Side-chain replacements in a nanobody against a DUF3168 protein

The target is a DUF3168 domain-containing protein from Burkholderiales: MSIEPEIYSLLNTLAGGHVYPDATPDDPVFPCIVYQQVGGEAYEYLERKLPDHEHSRIQISVWAQTRDEVGPIARAARKAIIENTNFSSVETYGAPVWLYEEALGLYGSRQDFGIWLKIS

The starting binder is a nanobody, numbered sequentially along its chain: EVQLVESGGGVVQPGGSLRLSCAASGFTFSNQILYWYRQAAGIERELIARINSDGRAVYVDSVKGRFTISRDNSENTMYLQMNSLRAEDTGLYYCAKTGILTPGDITYIWGQGTLVTVSS

Predicted complex (target, then binder):
């Protein structure tokens, strides 16, 4: 099982379906979600054995024109990730970080997850 | 494919008025936040006004009460009504929209600019 298709399948009904890996198109529609793998890998490769799990650090960002739109979407995304039984474990790194680009009138959130996934 | 084309710039005396237009194509206009920026000689572009998709407008202090941003979604056109013009309003005026969003960065799409000169 691969992490990125699983993340997409969990999130694709949120934000009106505007859910993208890595970056939006150059014509984004708000609200939207961008997710990106920003790290991971098991460091127990010292014995040159393939692990039976992979660890990924996934960053999820929500962007909208109002703060009232960001909160529910960010919460729904967090719930979907944490409750997904296809993940062996999920680590959270505190509460979502709130973002505001005043000049642009854009509101956002960012949250990271550490996800362990069994390799089959 | 995304295009923004400004028009309506010209020469006007202090205290005069101008109306700028920004004709848009290649994207879903009604869903976007749109911006007016200006650039005086030797200075970086500065935001002067933005208009959200719902029509809410925000202005920098130096233009409040004198400039009015508006949009016509049926004509895919944004406007800037400039009244009580001053010499310091002289510069190139650009319309803009957001382009690609990533978790860490926001890009812009710019028009070519229209020149406004306020002189006696």
């Amino acid at each position: 099982m691969s992490i990125e298709p699983e993340i997409y399948s969990l999130l694709n009904t949120l934000a009106g379906g505007h859910v993208y890996p890595d970056a939006t198109p150059d014509d984004p529609v708000f609200p939207c979600i961008v997710y990106q793998q920003v790290g991971g890998e098991a460091y127990e490769y010292l014995e040159r054995k393939l692990p039976d799990h992979e660890h990924s650090r996934i960053q999820i960002s929500v962007w909208a024109q109002t703060r009232d739109e960001v909160g529910p979407i960010a919460r729904a995304a967090r719930k979907a990730i944490i409750e997904n039984t296809n993940f062996s474990s999920v680590e959270t790194y505190g509460a979502p970080v709130w973002l505001y680009e005043e000049a642009l009138g854009l509101y956002g959130s960012r949250q990271d997850f550490g996800i362990w996934l069994k390799i089959s | 494919e995304v295009q923004l084309v400004e028009s309506g710039g010209g020469v006007v005396q202090p205290g005069g008025s101008l109306r700028l237009s920004c004709a848009a194509s290649g994207f879903t206009f009604s869903n976007q936040i749109l911006y007016w920026y200006r650039q005086a000689a030797g200075i970086e572009r500065e935001l002067i006004a933005r208009i959200n998709s719902d029509g809410r407008a925000v202005y920098v202090d130096s233009v409040k009460g004198r400039f009015t941003i508006s949009r016509d979604n049926s004509e895919n056109t944004m406007y800037l009504q400039m009244n009580s013009l001053r010499a310091e309003d002289t510069g190139l005026y650009y319309c803009a929209k957001t382009g690609i969003l990533t978790p860490g960065d926001i890009t812009y799409i710019w028009g070519q600019g229209t020149l406004v000169t306020v002189s006696s």

All structures and outcomes below are computed predictions, and none has been tested by experiment.

1. Does binding rise after changing the binder's tyrosine 35 to arginine? This CDR1 tyrosine rests against target Leu104 and hydrogen-bonds to its backbone. No, predicted binding falls sharply. The variant has no reliable modelled complex, but a flexible, charged chain is probably a poor substitute for a ring beside leucine.

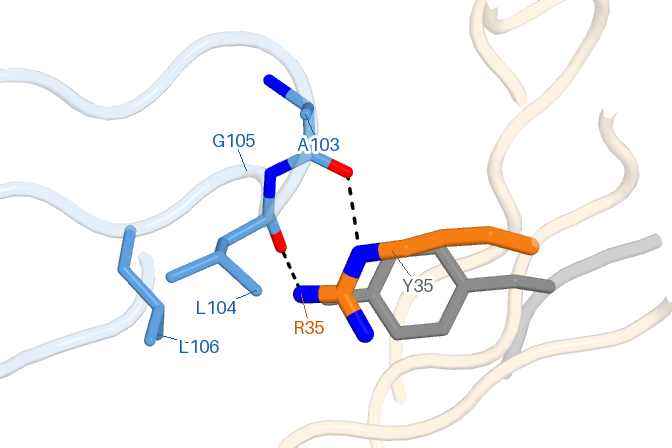
Tyrosine 35 to arginine near target Ala103 to Leu106, with the old side chain gray, the new one orange and target residues blue. Dashes in these pictures mark polar contacts in a single prediction; the text follows the consensus of the predictions, so the two can differ.

2. How does a variant with asparagine 31 to serine and serine 53 to tyrosine fare? Binder Asn31 touches target Val29, and both original residues hydrogen-bond to target Gln65. It is predicted to fare worse than the parent sequence. Its placement is uncertain, and neither replacement can be singled out.

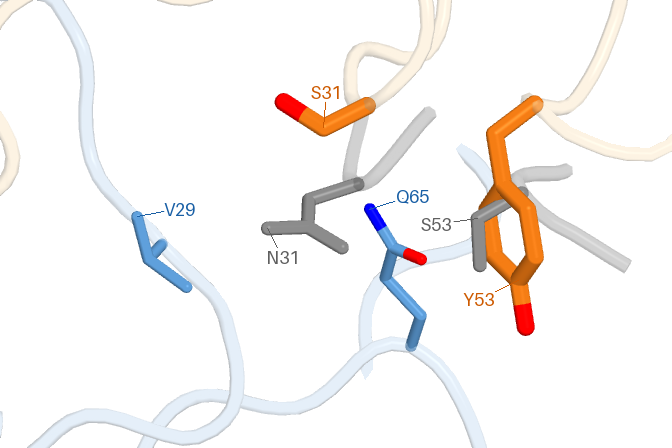
Asparagine 31 to serine and serine 53 to tyrosine, with target Val29 and Gln65.

3. Could changing isoleucine 100 to leucine weaken the interaction? This CDR3 residue lies against target Asp26. That is unlikely, as predicted binding stays similar. Leucine only grazes target Ala23 to Asp26, and binder Lys97 loses its salt bridge to target Asp27, suggesting that neither contact is decisive. The parent sequence stays.

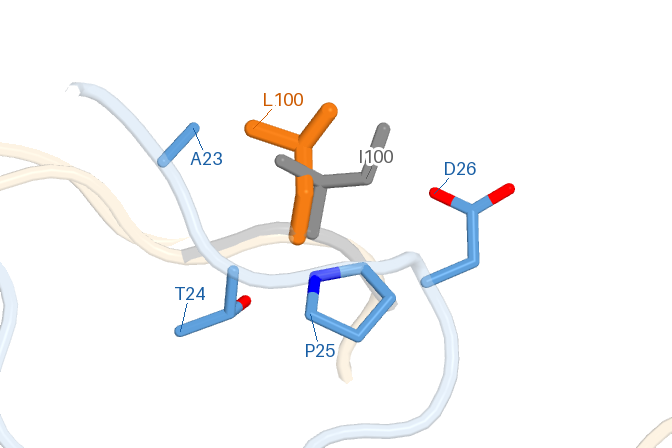
Isoleucine 100 to leucine, beside target Ala23 to Asp26.

4. Does binding rise with isoleucine 33 to valine and lysine 97 to asparagine? Ile33 touches target Gln65 and Leu106, while Lys97 bonds to the target's Asp26 backbone and pairs with Asp27. No, it is predicted to fall. Lost nonpolar surface or lost charge could contribute, but the structure is too uncertain to tell.

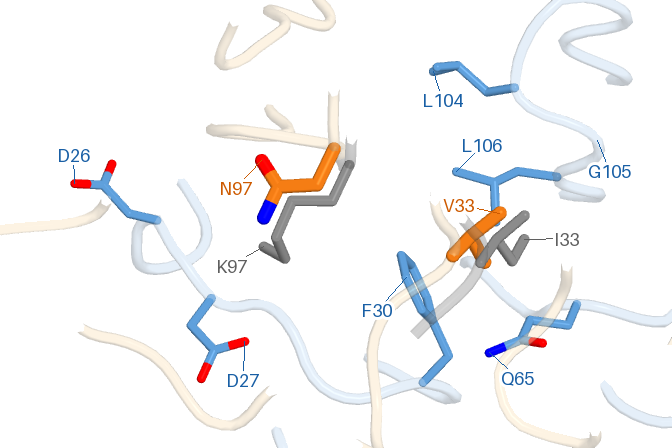
Isoleucine 33 to valine and lysine 97 to asparagine, with target Asp26, Asp27, Gln65 and Leu106.

5. How does the leucine 101 to isoleucine variant fare? This CDR3 leucine hydrogen-bonds through its backbone to target Thr24 and nestles among Thr24, Pro28, Phe30 and Trp63. It fares far better in the prediction and becomes the parent sequence. Isoleucine keeps all but the Trp63 contact, binder Thr98 now meets target Pro28 and Phe30, and binder Asn31 bonds to the Phe30 backbone. Branching nearer the backbone may let the loop settle more snugly against this nonpolar patch.

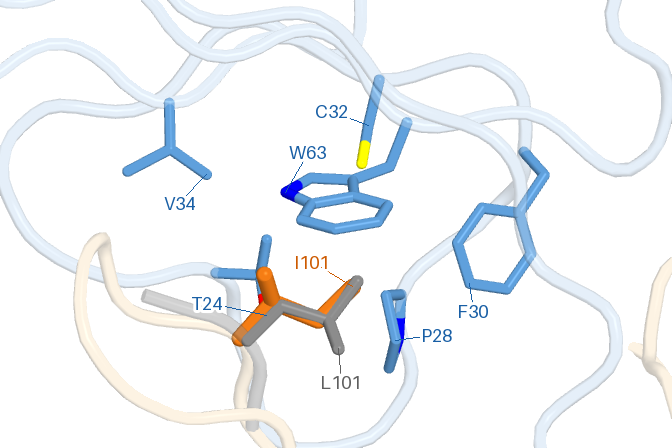
Leucine 101 to isoleucine, among target Thr24, Pro28, Phe30 and Trp63.

6. Could changing arginine 50 to valine weaken the interaction? This CDR2 arginine bonds to the backbone of target Glu102 and Ala103 and lies over Leu104 and Gly105. Yes, it is predicted to weaken it greatly. No dependable complex emerges, plausibly because valine has neither the reach nor the side-chain hydrogen-bond donors.

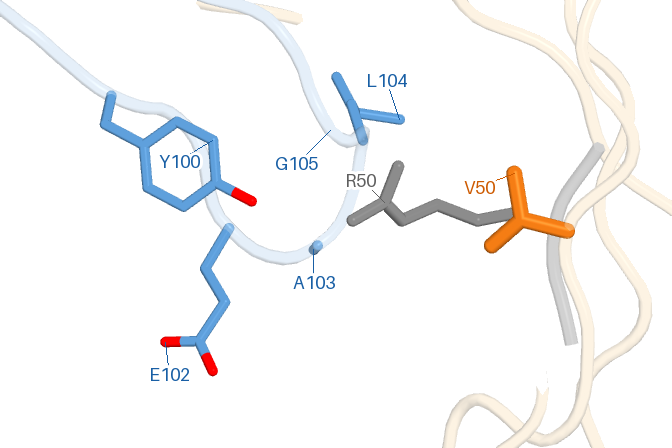
Arginine 50 to valine, with target Glu102 to Gly105.

7. Does binding rise after glycine 26 to asparagine and isoleucine 101 to phenylalanine? Gly26 in CDR1 skims target Asp27, while Ile101 contacts target Thr24, Pro28 and Phe30. No, predicted binding drops steeply. Asn26 remains peripheral. The ring keeps Thr24 but trades Pro28 and Phe30 for target Trp63 and Leu106, and binder Thr98 loses its packing, so added bulk may displace the loop.

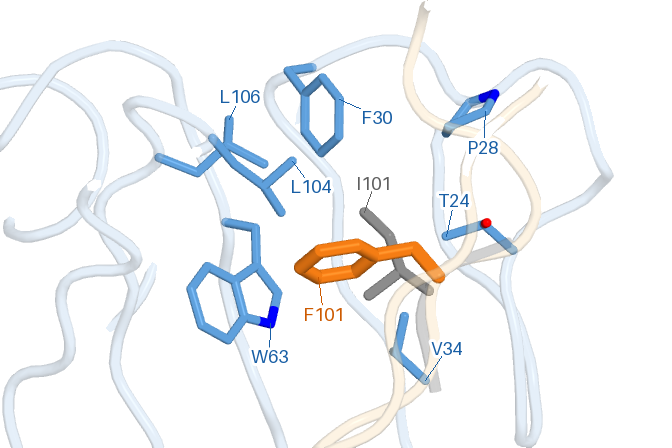
Isoleucine 101 to phenylalanine, with target Thr24, Pro28, Phe30, Trp63 and Leu106.

8. How does serine 53 to aspartate fare together with isoleucine 101 to tyrosine? Ser53 in CDR2 bonds to target Gln65, and Ile101 sits against target Thr24, Pro28 and Phe30. The pair is predicted to fare far worse. Without a trustworthy structure, the effects of new charge and new bulk remain unresolved.

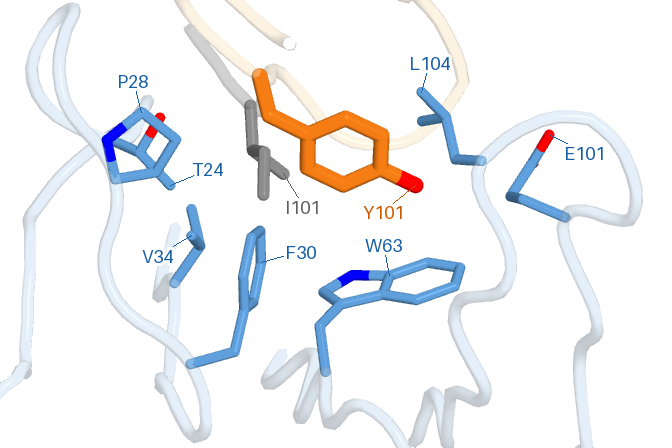
Isoleucine 101 to tyrosine, near target Thr24, Pro28, Phe30 and Trp63.

9. Could proline 103 to isoleucine with tyrosine 108 to leucine weaken the interaction? In CDR3, Pro103 touches target Val34 and Gln36 and bonds through its backbone to Arg110, while Tyr108 touches target Leu104. That is unlikely: predicted binding strengthens, and both replacements join the parent sequence. Ile103 adds target Gln59 to the proline's contacts, and Leu108 retains Leu104. Broader packing across the target's strands may help, though neither replacement is tested alone.

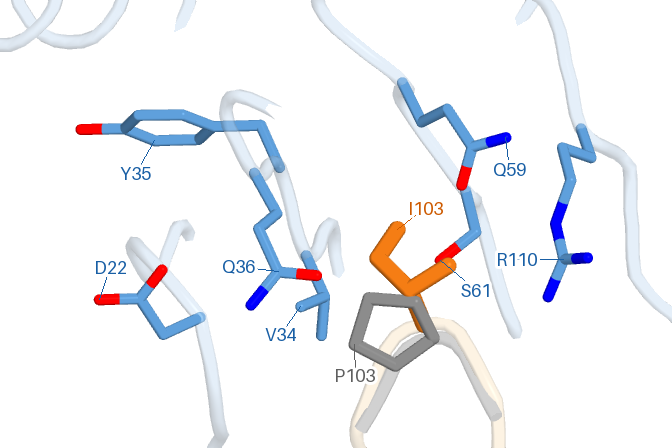
Proline 103 to isoleucine, with target Val34, Gln36, Gln59 and Arg110.

10. Does binding rise with glutamine 32 to tyrosine and isoleucine 106 to glycine? Gln32 in CDR1 bonds to the target's Pro28 backbone, and Ile106 in CDR3 contacts target Trp63, Leu104 and Leu106. No, computed binding falls sharply. Tyrosine keeps the bond and leans on Pro28, but glycine scarcely reaches the target. Uncovering that hydrophobic patch is the likelier cause.

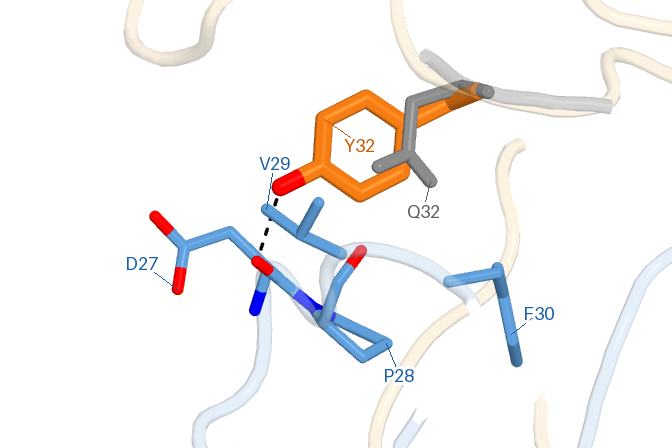
Glutamine 32 to tyrosine, beside target Asp27 to Phe30.

11. How does a variant with serine 53 to leucine and isoleucine 101 to tyrosine fare? Ser53 bonds to target Gln65, and Ile101 currently touches target Thr24, Pro28, Phe30 and Trp63. It is predicted to fare far worse. Leucine touches Gln65 without hydrogen bonding, tyrosine adds target Leu106, and binder Asn31 loses its contacts. Lost polar bonds and crowding by the ring could both matter.

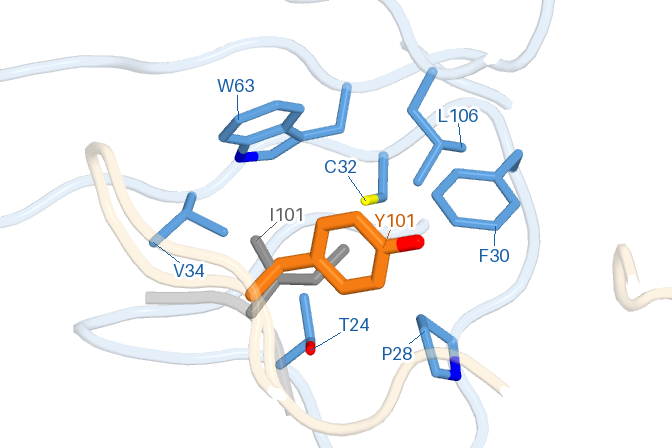
Isoleucine 101 to tyrosine, with target Thr24, Phe30, Trp63 and Leu106.

12. Could changing isoleucine 100 to threonine, where the binder meets target Asp26, weaken the interaction? Probably not, since modelled binding is about equal, and the parent sequence is retained. Threonine merely brushes target Ala23 to Asp26, again suggesting that packing here contributes little.

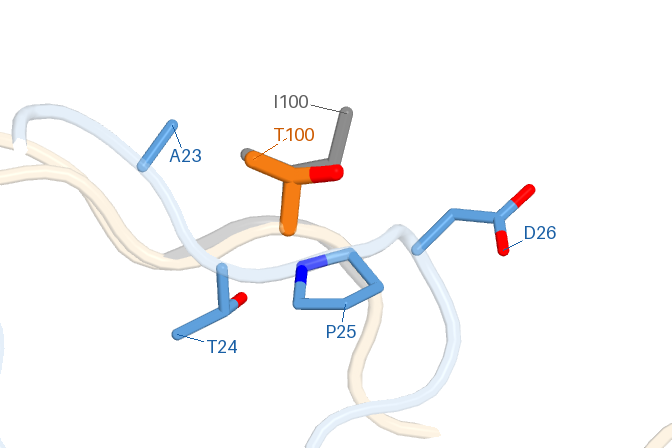
Isoleucine 100 to threonine, beside target Ala23 to Asp26.

13. Does binding rise after threonine 98 to leucine and isoleucine 106 to proline? Thr98 in CDR3 touches target Pro28 and Phe30, and Ile106 touches target Trp63, Leu104 and Leu106. No, a large fall is predicted. Leu98 exchanges Pro28 for Leu106, while Pro106 exchanges Trp63 for target Glu101. Either the larger leucine or proline's constrained backbone may distort the loop.

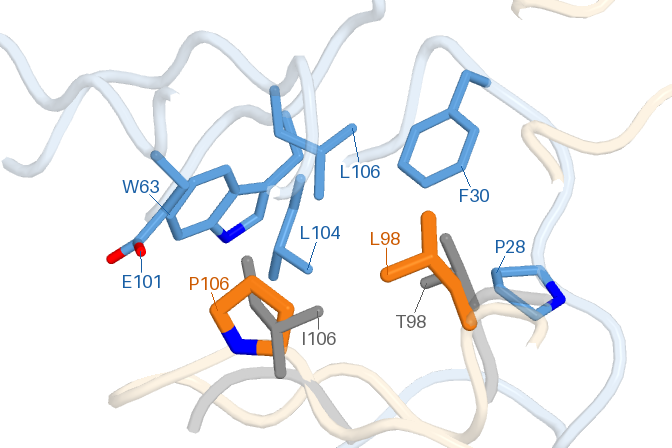
Threonine 98 to leucine and isoleucine 106 to proline, with target Phe30, Trp63, Glu101 and Leu106.

14. How does tyrosine 35 to phenylalanine fare alongside isoleucine 101 to arginine? Tyr35 touches and bonds to target Leu104, while Ile101 meets target Thr24, Pro28, Phe30 and Trp63. The prediction is far worse. Phenylalanine keeps the packing but lacks the bonding hydroxyl. Arginine gains a salt bridge to target Glu101, yet both it and binder Thr98 leave Pro28 and Phe30. The charge pair apparently cannot repay these losses.

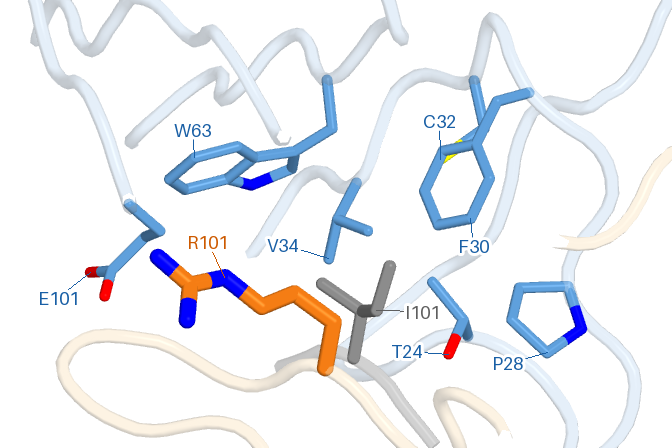
Isoleucine 101 to arginine, with target Pro28, Phe30, Trp63 and Glu101.

15. Could changing asparagine 52 to glycine weaken the interaction? This CDR2 residue makes only glancing contact with target Gln65. That is unlikely, as binding is expected to stay similar, and the parent sequence is unchanged. Glycine is equally marginal, so there was probably little to lose.

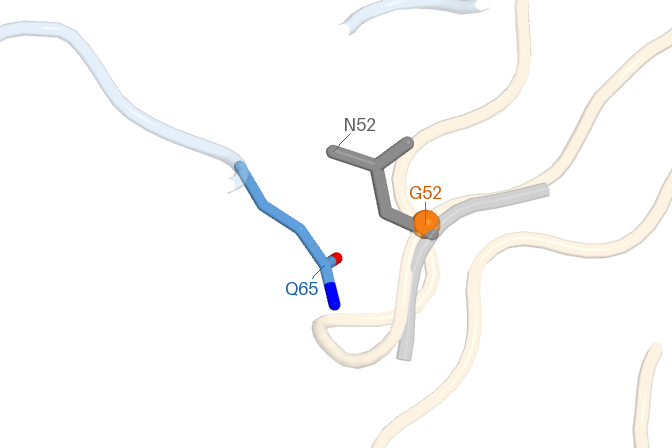
Asparagine 52 to glycine, near target Gln65.

16. Does binding rise with serine 53 to threonine and glycine 104 to tyrosine? Ser53 bonds to target Gln65, and Gly104 in CDR3 just reaches target Arg110. Yes, predicted binding rises, and the parent sequence takes both replacements. Threonine keeps the hydrogen bonds and adds packing against Gln65, while tyrosine only skims target Gln36 and Val38. Binder Gln32 and Ile33 gain contacts as Asn31 and Ile103 lose hydrogen bonds. Threonine's extra methyl is a plausible contributor, but its effect is not isolated.

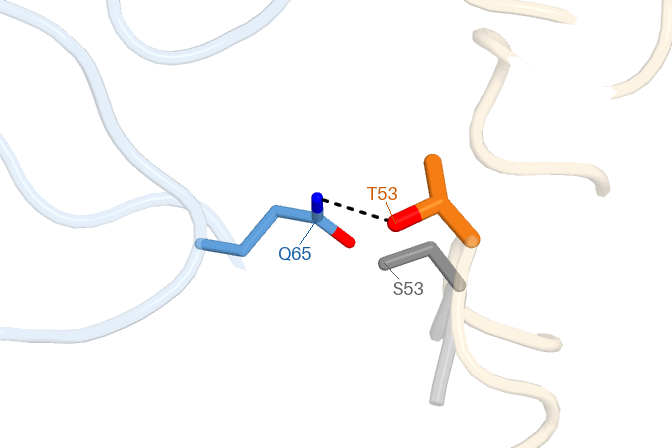
Serine 53 to threonine, beside target Gln65.

17. How does asparagine 52 to aspartate fare with isoleucine 100 to threonine? Asn52 lies at the fringe of target Gln65, and Ile100 rests on target Asp26. The variant is predicted to fare about equally and is not carried forward. Both new residues make only faint contact, consistent with two tolerant positions.

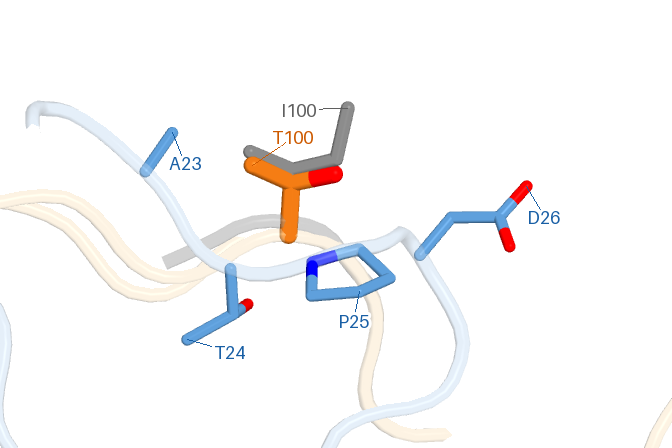
Isoleucine 100 to threonine, with target Ala23 to Asp26.

18. Could isoleucine 33 to arginine with isoleucine 101 to tyrosine weaken the interaction? Ile33 in CDR1 contacts target Phe30, Gln65 and Leu106, and Ile101 contacts target Thr24, Pro28 and Phe30. Yes, predicted binding weakens greatly. Arginine bonds to the backbone of target Leu104 and Gly105 but gives up Phe30 and Leu106, while tyrosine adds target Trp63 and Leu106. Charge and bulk probably fit this nonpolar area poorly despite the new contacts.

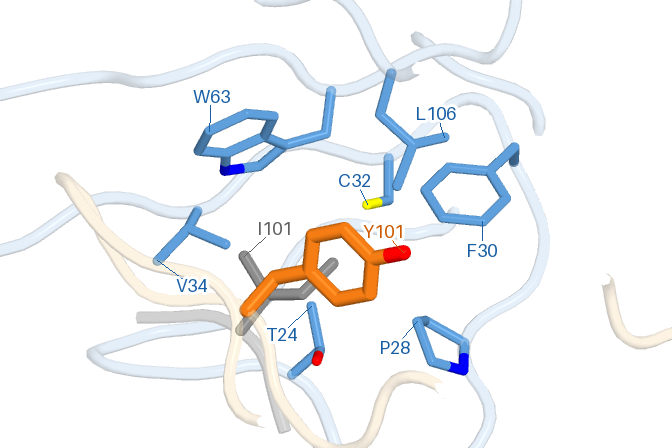
Isoleucine 101 to tyrosine, among target Pro28, Phe30, Trp63 and Leu106.

19. Does binding rise after threonine 98 to tyrosine and glycine 99 to leucine? Thr98 touches target Phe30, and Gly99 passes lightly over the target loop around Asp26. No, modelled binding falls steeply. Tyr98 adds target Pro28 and Leu106, and Leu99 meets Asp26, but binder Asn31 and Gln32 lose some contacts. The contacts do not clearly explain so large a drop, though CDR3 may need small residues here.

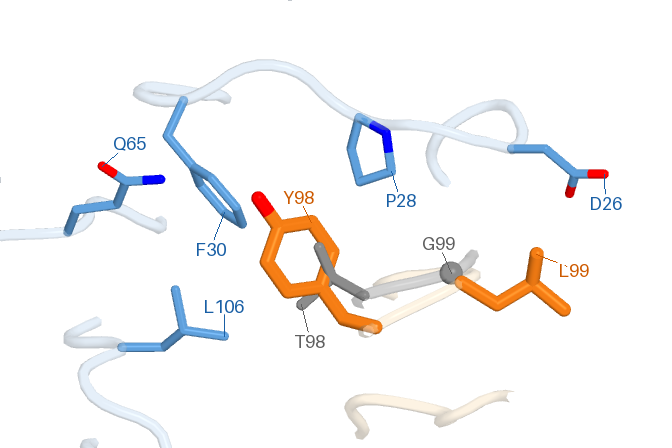
Threonine 98 to tyrosine and glycine 99 to leucine, with target Asp26, Pro28, Phe30 and Leu106.

The best design overall is variant 16, predicted to bind far better than the start. It carries serine 53 to threonine, leucine 101 to isoleucine, proline 103 to isoleucine, glycine 104 to tyrosine and tyrosine 108 to leucine.

Its sequence is: EVQLVESGGGVVQPGGSLRLSCAASGFTFSNQILYWYRQAAGIERELIARINTDGRAVYVDSVKGRFTISRDNSENTMYLQMNSLRAEDTGLYYCAKTGIITIYDITLIWGQGTLVTVSS

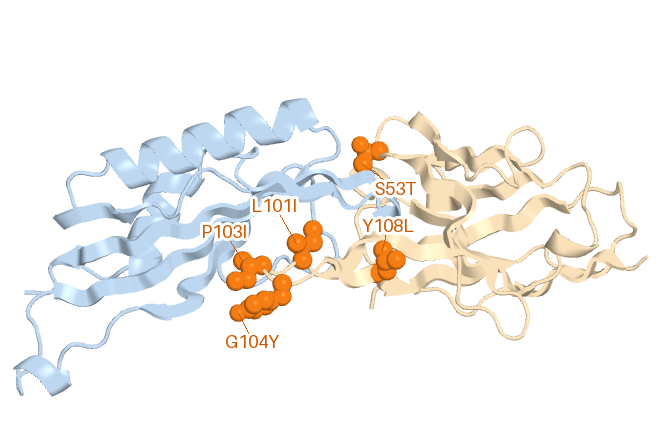
The final complex, with the target pale blue, the binder pale orange and side chains that differ from the start as orange spheres.

The predictions favor a binder with branched, nonpolar side chains in CDR3. The clearest preference is isoleucine at 101, against target Thr24, Pro28 and Phe30. Paired replacements also support isoleucine at 103 on the target's strands and at 106 against target Trp63, Leu104 and Leu106, with leucine sufficient at 108.

Around this core, they favor side chains that both pack and hydrogen-bond: binder Tyr35 and Arg50 along target Glu102 to Gly105 and, less certainly, threonine at 53 beside target Gln65. Binder Ile33 is best retained, while positions 52 and 100 tolerate the replacements tried.

They disfavor arginine at binder position 35 and valine at 50. On the evidence of paired replacements, they also disfavor aromatic residues or arginine at 101, bulk at 98 and 99, large or acidic residues at 53, and glycine or proline at 106.